Mutating an antibody Fv against GrlR

The starting design is an antibody Fv set against GrlR from Propionispira, a negative regulator of type III secretion. All structures and binding effects here are computational predictions, and none is an experimental measurement.

Target, possibly a single domain: MEKSLWSVDFHSHDLSFGSGIVAFIENTVVGGDLSFYYVGTYSEKNDELSATVTITQFSPGISVFGQLKECTVIITGKRENSKISFSGYVDQHPELEVVAYMEKLTNI

Starting design: VH: QVQLVQSGGGLVKPGGSLRLSCAASGFTGKILFMSWIRQAPGKGLEWVSDIIVFTGDPEYADFVKGRLTISRDNVKNSMYLHMNSLRVEDTAVYYCARGRFYFHVWGQGTLVTVSA VL: EIVMTQSPGTLSLSPGETATLSCRASQMNEVGHVAWYQQRRGQAPRLLIYGASRRYTDTPDRFRGSGSGTDFILTISRLEPEDFAVYYCQYRGASSLTFGQGTKLEIK

The two are predicted to dock like this:
Amino acid sequence: MEKSLWSVDFHSHDLSFGSGIVAFIENTVVGGDLSFYYVGTYSEKNDELSATVTITQFSPGISVFGQLKECTVIITGKRENSKISFSGYVDQHPELEVVAYMEKLTNI
Amino acid sequence: QVQLVQSGGGLVKPGGSLRLSCAASGFTGKILFMSWIRQAPGKGLEWVSDIIVFTGDPEYADFVKGRLTISRDNVKNSMYLHMNSLRVEDTAVYYCARGRFYFHVWGQGTLVTVSA
Amino acid sequence: EIVMTQSPGTLSLSPGETATLSCRASQMNEVGHVAWYQQRRGQAPRLLIYGASRRYTDTPDRFRGSGSGTDFILTISRLEPEDFAVYYCQYRGASSLTFGQGTKLEIK
């Protein structure tokens, strides 16, 4: 996957809506929103992506993951051109699911 | 207590139609995904479809080929499986389940029998 | 599409013994979205193991999942009478979900 910057809109079972920025850099995915930063690894095969991303609170605020200050999400997604749809779950709480929609902003 | 209560089902002839319902109660948050899984008599489990509840965007197994469609009614906290052009091989117990990845909550199952 | 093949089809054992159930994926994948379910006669399936090796809430510790790549194992130690049921493995891909055909664990 090319080095690139993406917008993300995400939703969780707690009805929280969030928006952030994500960068794909080699095998790493990094990003953040108003309250959380994201660090993880990803792989791509045949337009399908999988990632393991740790999401850590750095600032007080409303969270799509309720009261969790840190969690790891396991996600899978499908890329169609400049858009990616992801879905996944929290690693130790598989009943806590997430969906995210990403759109490419630029190459870097 | 999280519960999924199913209704619908019954006997139909090949080519017929039926609507299955799944009502959710007791959830302490928004359900993001709901799924249908079926099991033919004496056979294994087969995933049919799922839906993103807040958008209504569906996924389907390849065998569905437009004959089965999933929908939801967020006011009633209900999900539906609309079954059309039914074939004998669609005879199964149909389960609804919460989620897309791992199904920890299941409905009780609804039998659909397709026979001439 | 990934096909999940379970073996054996039927396993006959006595209470107190250890059961070993196998599930093989048709392709190597890096996503690790494998689960195991128990289905007792006349009941809906019950989630036992997620993420290949993590026990779901209320799953007894005698149930252990293991494996990676294409080969996955469910081990049930010190079999109890209620453990005699059908077991299914499951794989979740980016846009599809597949169950294995099941292994029936029956009393010898």

Numbering runs sequentially along each chain, without an antibody scheme. Binder residues are always labelled heavy or light; all others belong to the target.

The heavy CDR-H3 loop lies across the target's Ser87–Tyr89 strand and the stretch from Pro94 to Glu97. To one side, CDR-H1 and CDR-H2 reach His11–Leu15 and Glu97–Val99. The light chain meets Tyr89, Asp91 and Pro94, and extends to Ser43, Glu48 and Thr76. Each candidate is built on and compared with the template, the best design so far.

1. Q: Relative to the template, is light Gly32→His predicted to bind more tightly or more loosely? A: Neither; predicted affinity is about the same. This CDR-L1 position makes no steady target contact as glycine or as histidine, so the added ring seems to find nothing to hold. The starting design remains the template.

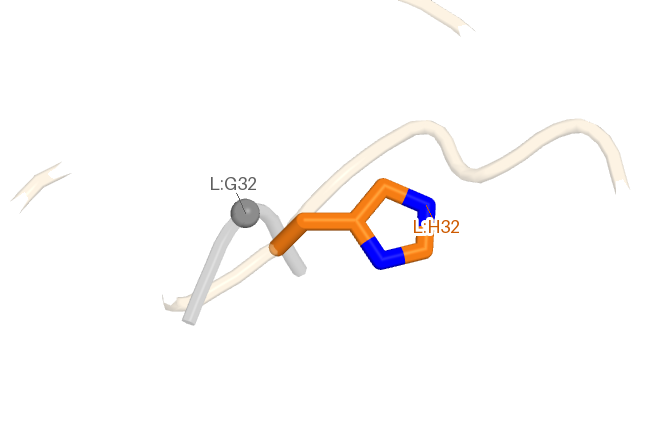
Light Gly32→His, with no target residue near enough to draw; close-ups show old side chains in gray, new ones in orange and target residues in blue. Dashes in these pictures mark polar contacts in a single prediction; the description keeps to bonds found in a majority of the models.

2. Q: If light Tyr50→Val were the only difference from the template, would predicted binding remain the same? A: No, it would decrease. The framework tyrosine rests against Tyr89 and Pro94 and hydrogen-bonds to the Asp91 backbone, whereas valine only grazes Pro94. Light Arg54 picks up a bond to that backbone, but light Tyr56 loses Pro94. Valine is probably too short to cover this patch, and it is not kept.

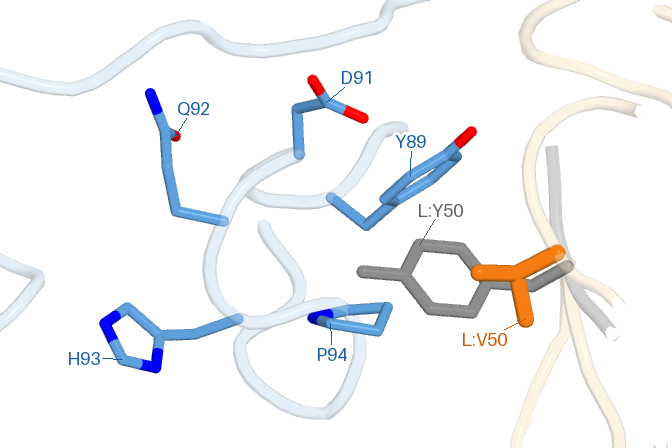
Light Tyr50→Val beside target Tyr89, Asp91 and Pro94.

3. Q: Would heavy Tyr102→Arg with light Arg54→Glu strengthen the modelled grip? A: No, the pair weakens it and is dropped. In CDR-H3, heavy Arg102 still lies against Tyr89 and Pro94, but trades a hydrogen bond with Tyr89 for one with the Pro94 backbone. In CDR-L2, light Glu54 gives up the Asp91 salt bridge and just brushes Gln92, while light Tyr50 loses its bond to Asp91. An acid may be unwelcome near that aspartate, though either mutation could be responsible.

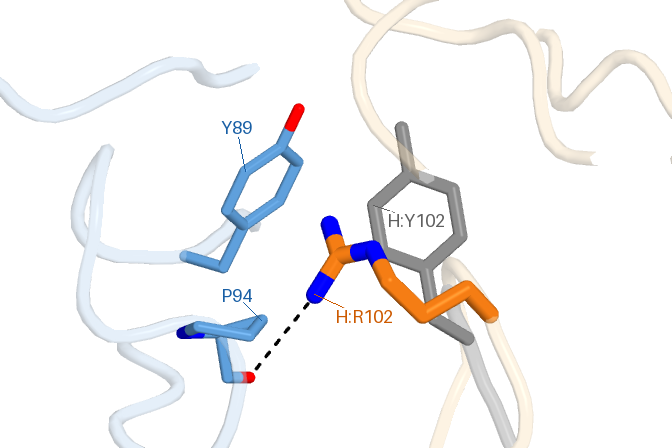
Heavy Tyr102→Arg beside target Tyr89 and Pro94.

4. Q: Is the candidate with heavy Ile52→Asn and heavy Phe101→His predicted to be the better binder? A: Yes, predicted better. Heavy position 52, in CDR-H2, only skims Val99 and Tyr101 before and after. In CDR-H3, heavy Phe101 covers Thr76, Ser87, Gly88 and Tyr89; histidine keeps only Tyr89, but its backbone now hydrogen-bonds to Glu97. Light Glu30 gains a salt bridge with Lys45 and light His33 reaches Ile75, while heavy Phe33 leaves Ser87. The smaller, more polar ring may let the Fv settle differently, but the credit cannot be divided. Both mutations enter the template.

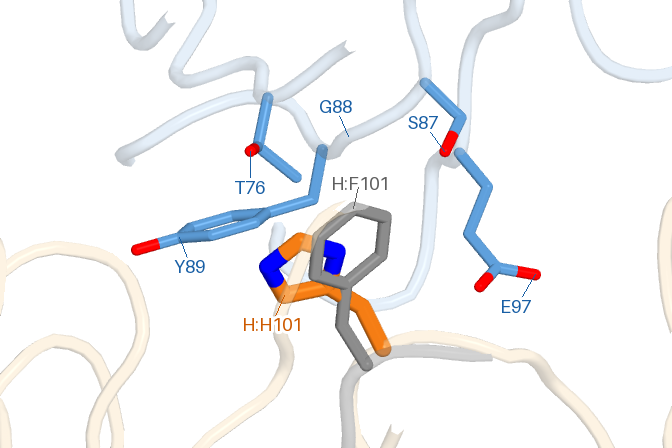
Heavy Phe101→His among target Thr76, Ser87, Gly88, Tyr89 and Glu97.

5. Q: Is predicted binding gained or reduced with heavy Leu32→Ile and light Glu30→Ile? A: Neither; it is essentially unchanged, and the template stands. In CDR-H1, heavy Ile32 keeps Glu97 and exchanges Val98 for Ser12. In CDR-L1, light Ile30 forfeits the Ser43 hydrogen bond, the Lys45 salt bridge and contact with Ser50. New contacts may compensate: heavy Phe33 with Ser87, heavy Asn52 with Tyr101, and light Gln27 with Lys45.

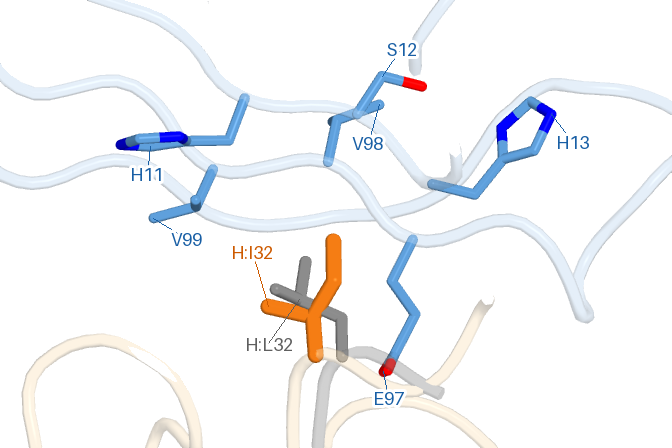
Heavy Leu32→Ile near target Ser12, Glu97 and Val98.

6. Q: Are heavy Phe33→Val and heavy Arg100→Val together a predicted improvement over the template? A: No, they are a large step backward and are discarded. Heavy Phe33, in CDR-H1, presses on Glu97 and Val99; valine scarcely reaches Val99. Heavy Val100, in CDR-H3, sits against Ser87, Gly88 and Glu97 and keeps its backbone bond to Glu97, but cannot make arginine's hydrogen bond to Ser87. Heavy Arg98 and heavy His101 also lose their bonds to Glu95 and Glu97. Despite gains around Val99 and Tyr101, shortening both side chains seems to unsettle CDR-H3.

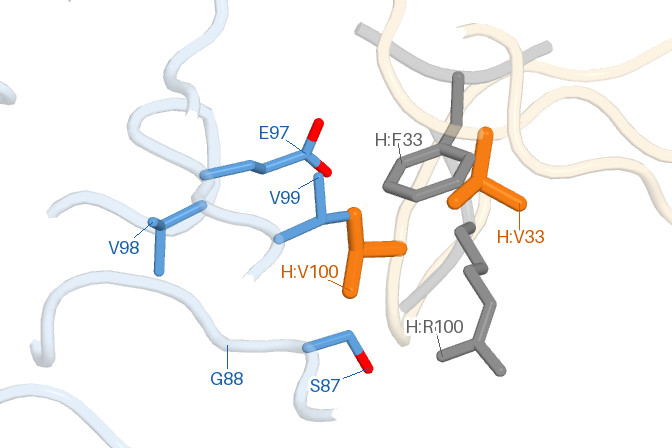
Heavy Arg100→Val and heavy Phe33→Val near target Ser87, Gly88, Glu97 and Val99.

7. Q: With heavy Leu32→Ile and light Arg54→His, is the candidate predicted to bind more tightly or more loosely? A: Neither; it roughly matches the template, which stays. Heavy Ile32 again swaps Val98 for Ser12. Light His54 hardly reaches Asp91, so that salt bridge goes, as does the one from light Glu30 to Lys45. Heavy Phe33 gains Ser87 and light Tyr50 gains Gln92. Neither bridge appears indispensable in this setting.

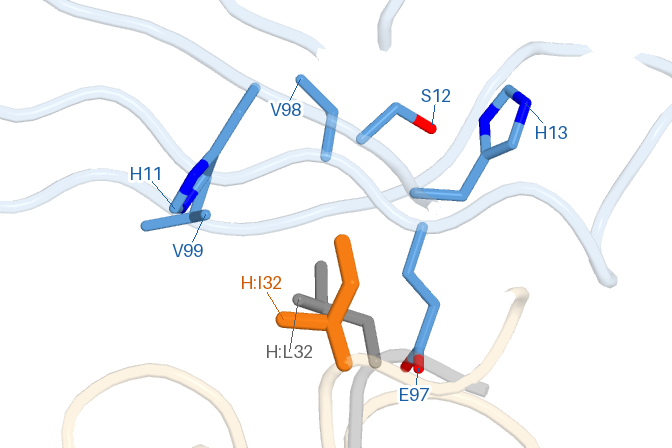
Heavy Leu32→Ile near target Ser12, His13, Glu97 and Val98.

8. Q: If light Gly32→Gln and light Tyr50→His were the only differences, would predicted binding remain the same? A: No, it would decrease, so neither is kept. In the current template the backbone of light Gly32 hydrogen-bonds to Tyr89; glutamine preserves this and adds contact with Ile74. Light His50 holds Pro94 but loses Tyr89 and the bond to Asp91. The Lys45 salt bridge and the contact of light His33 with Ile75 also disappear. The result echoes candidate 2, suggesting that tyrosine's reach matters, though the glutamine may contribute.

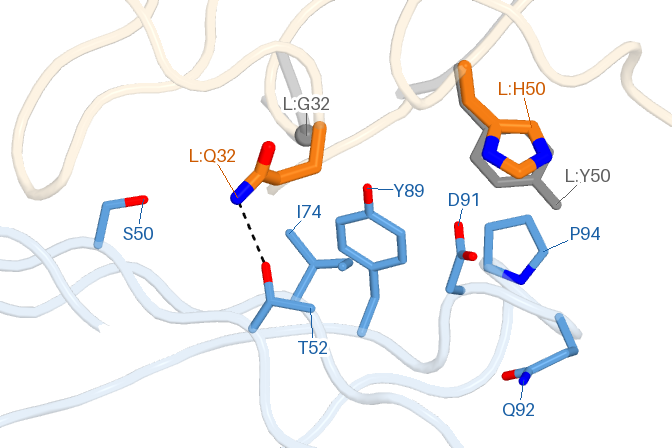
Light Tyr50→His and light Gly32→Gln near target Ile74, Tyr89, Asp91 and Pro94.

9. Q: Would light Gly32→Met with light Ala94→His strengthen the modelled grip? A: No, it loosens, and the template is retained. Light Met32 loses the backbone bond to Tyr89 and finds no lasting contact. In CDR-L3, light His94 keeps alanine's contacts with Glu48 and Gly77 and adds Lys78, but loses the backbone bond to Glu48. Light His33 slips off Ile75. The added bulk at one or both sites may push these loops out of backbone-bonding range.

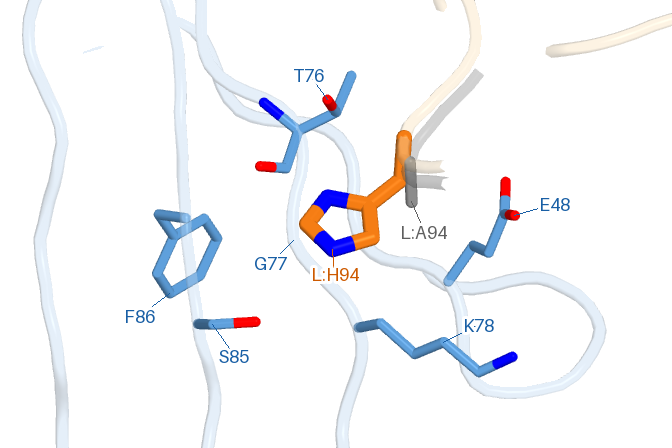
Light Ala94→His near target Glu48, Gly77 and Lys78.

10. Q: Is the candidate with heavy Arg100→Leu and light Ser95→Thr predicted to be the better binder? A: No, predicted far worse, and it is set aside. Leucine keeps the backbone bond to Glu97 but has no polar tip for Ser87. In CDR-L3, light Ser95 only brushes Glu48 and Lys78, while threonine leans on Lys78. Heavy Asn52 and heavy Thr55 gain Tyr101, but heavy Lys30 loses His13, heavy Arg98 loses Glu95 and light Glu30 loses Ser43. The resemblance to candidate 6 points to the missing arginine as the likelier cause.

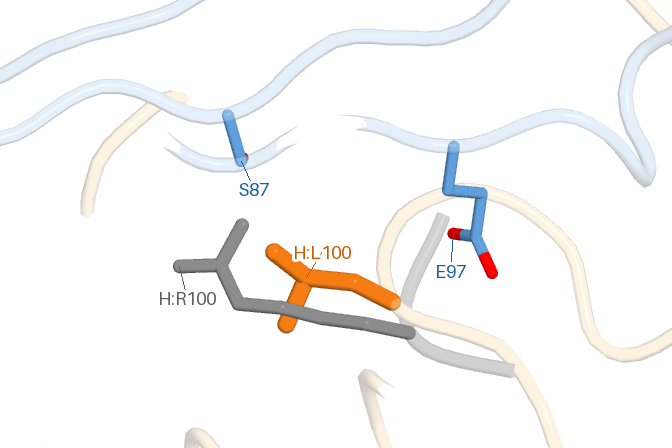
Heavy Arg100→Leu beside target Ser87 and Glu97.

11. Q: Is predicted binding gained or reduced with heavy Phe54→Arg? A: Gained. In the template this CDR-H2 phenylalanine contacts only Leu15. Arginine keeps Leu15, lies along His11 and hydrogen-bonds to the Asp14 backbone, while heavy Asn52 gains a hydrogen bond to His11. A long side chain ending in hydrogen-bond donors probably suits this partly polar loop better than a nonpolar ring. This candidate becomes the template.

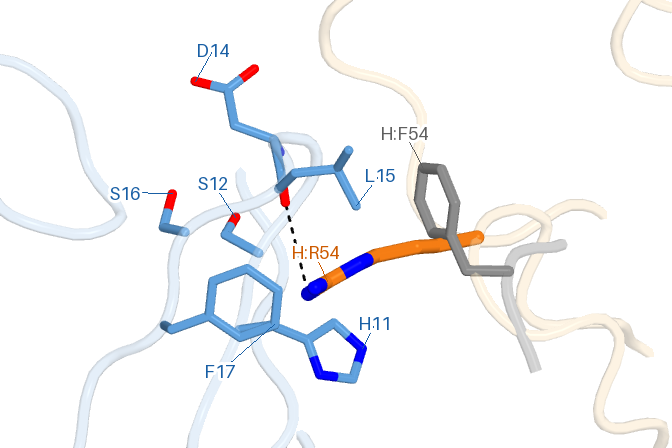
Heavy Phe54→Arg beside target His11, Asp14 and Leu15.

12. Q: Are heavy Gly29→Leu and light Arg54→Ile together a predicted improvement? A: No, they are a step backward and are not carried forward. Heavy Gly29, in CDR-H1, skims His13 and Asp14, and leucine skims only His13. Light Ile54 loses the Asp91 salt bridge and makes no steady contact. Heavy His101 gains bonds to Ser87 and Gly88, while light His33 loses one to Ser50. Since candidate 7 tolerates losing the bridge, the cause may be isoleucine's nonpolar character or the loss of a flexible glycine.

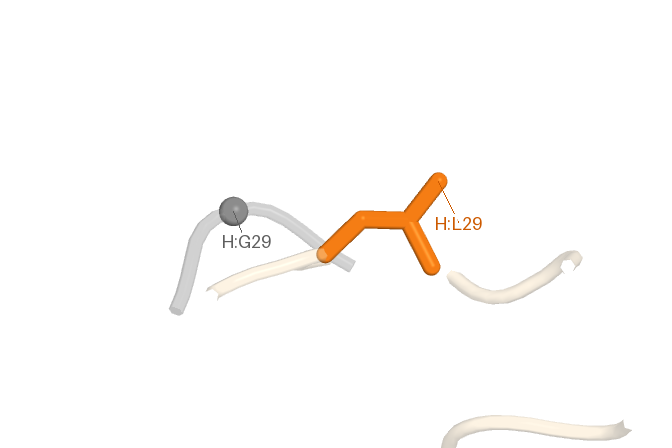
Heavy Gly29→Leu, with no target residue near enough to draw.

13. Q: Is heavy Lys30→Ser predicted to bind more tightly or more loosely than the template? A: Neither; predicted affinity is similar. This CDR-H1 lysine rests on His13 and Leu96, whereas serine only just reaches His13. Those contacts apparently contribute little, and the template keeps its lysine.

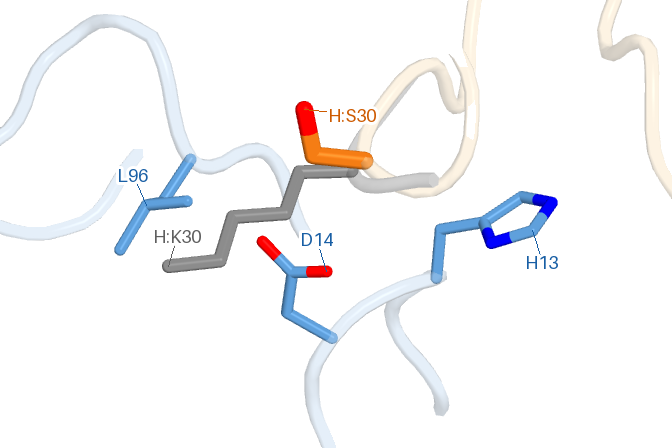
Heavy Lys30→Ser near target His13, Asp14 and Leu96.

14. Q: If heavy Arg100→Leu and light Tyr56→Ile were the only differences, would predicted binding remain the same? A: No, it would fall sharply, so both are rejected. Leucine again keeps the Glu97 backbone bond and loses Ser87. Light Tyr56, in CDR-L2, lies against Pro94, which isoleucine hardly meets. Heavy His101 trades its Glu97 bond for contact with Ser87 and Gly88. Heavy His104 gains a bond to Pro94, but heavy Tyr102 leaves that proline and heavy Asn52 loses His11. Replacing heavy Arg100 has now accompanied a large drop with three different partners, which implicates it without isolating it.

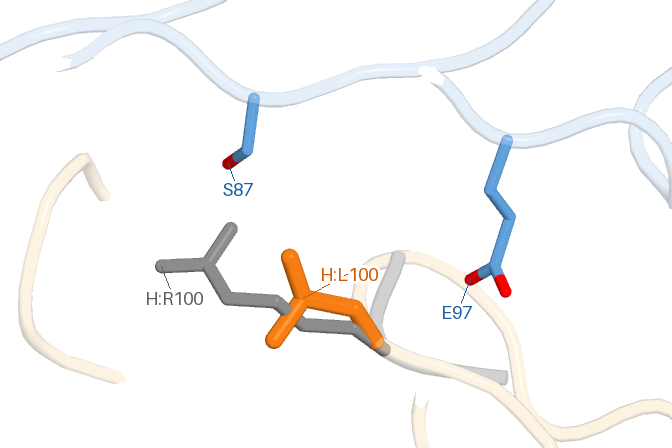
Heavy Arg100→Leu beside target Ser87 and Glu97.

15. Q: Would light Ser95→Asp strengthen the modelled grip? A: No, it stays roughly where it was, and the serine remains. Serine only grazes Glu48 and Lys78. Aspartate forms a salt bridge with Lys78 but also sits close to the negative Glu48, so attraction and repulsion may cancel. Heavy Arg54 also picks up contact with His13.

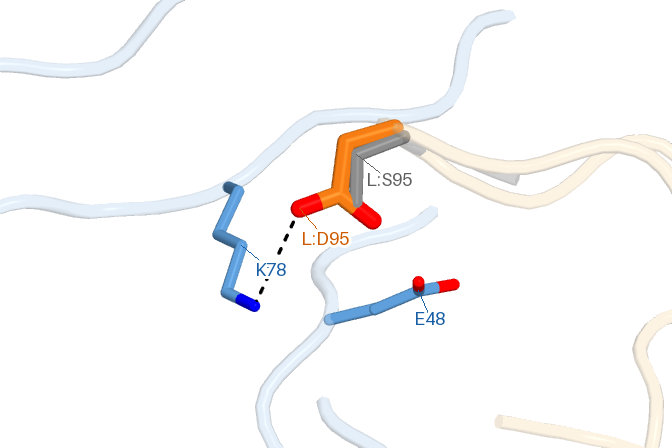
Light Ser95→Asp near target Glu48 and Lys78.

16. Q: Is heavy Asp57→Glu predicted to give the better binder? A: No, predicted comparable, so the template holds. This CDR-H2 aspartate hardly reaches Tyr101, and the longer glutamate hydrogen-bonds to it. The new bond may be worth little more than the bonds to water it replaces.

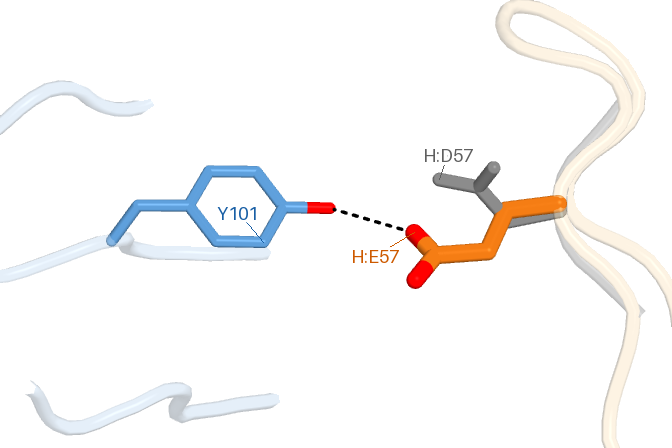
Heavy Asp57→Glu beside target Tyr101.

The best design overall is candidate 11, carrying heavy Ile52→Asn, heavy Phe54→Arg and heavy Phe101→His. It is predicted to bind better than the start, with a confidently modelled interface.

Final design: VH: QVQLVQSGGGLVKPGGSLRLSCAASGFTGKILFMSWIRQAPGKGLEWVSDINVRTGDPEYADFVKGRLTISRDNVKNSMYLHMNSLRVEDTAVYYCARGRHYFHVWGQGTLVTVSA VL: EIVMTQSPGTLSLSPGETATLSCRASQMNEVGHVAWYQQRRGQAPRLLIYGASRRYTDTPDRFRGSGSGTDFILTISRLEPEDFAVYYCQYRGASSLTFGQGTKLEIK

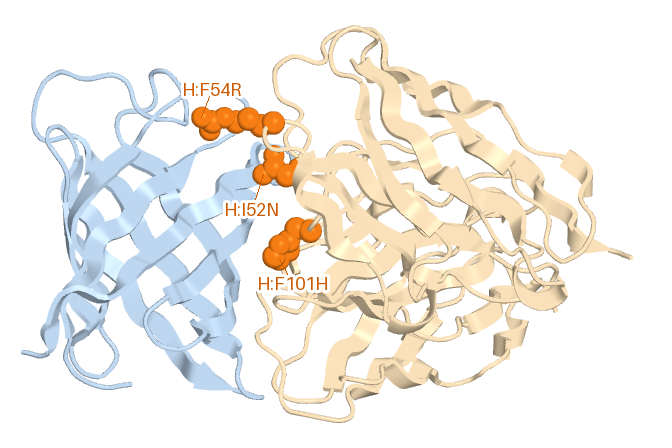
The whole final complex, with the target pale blue, the binder pale orange and side chains that differ from the start as orange spheres.

The predictions favor an interface centred on the target's Ser87, Tyr89 and Pro94–Glu97. Heavy Arg100 appears the most important side chain, offering a long polar reach to Ser87 while its backbone bonds to Glu97. Around Tyr89 and Pro94, they favor aromatic cover, most clearly from light Tyr50, supported by heavy Tyr102 and light Tyr56. At the His11–Leu15 edge they prefer arginine at heavy 54 to phenylalanine. Heavy Asn52 and heavy His101 are favored as a pair, each smaller and more polar than the residue it replaces.

The predictions argue against nonpolar side chains at heavy 100 and shorter ones at light 50. More tentatively, since these come only from paired mutations, they discourage shrinking heavy Phe33, putting an acidic or nonpolar residue at light 54, and adding bulk at light 32 and light 94 together. Extra polar contacts with Lys78 or Tyr101 bring no clear predicted gain on their own.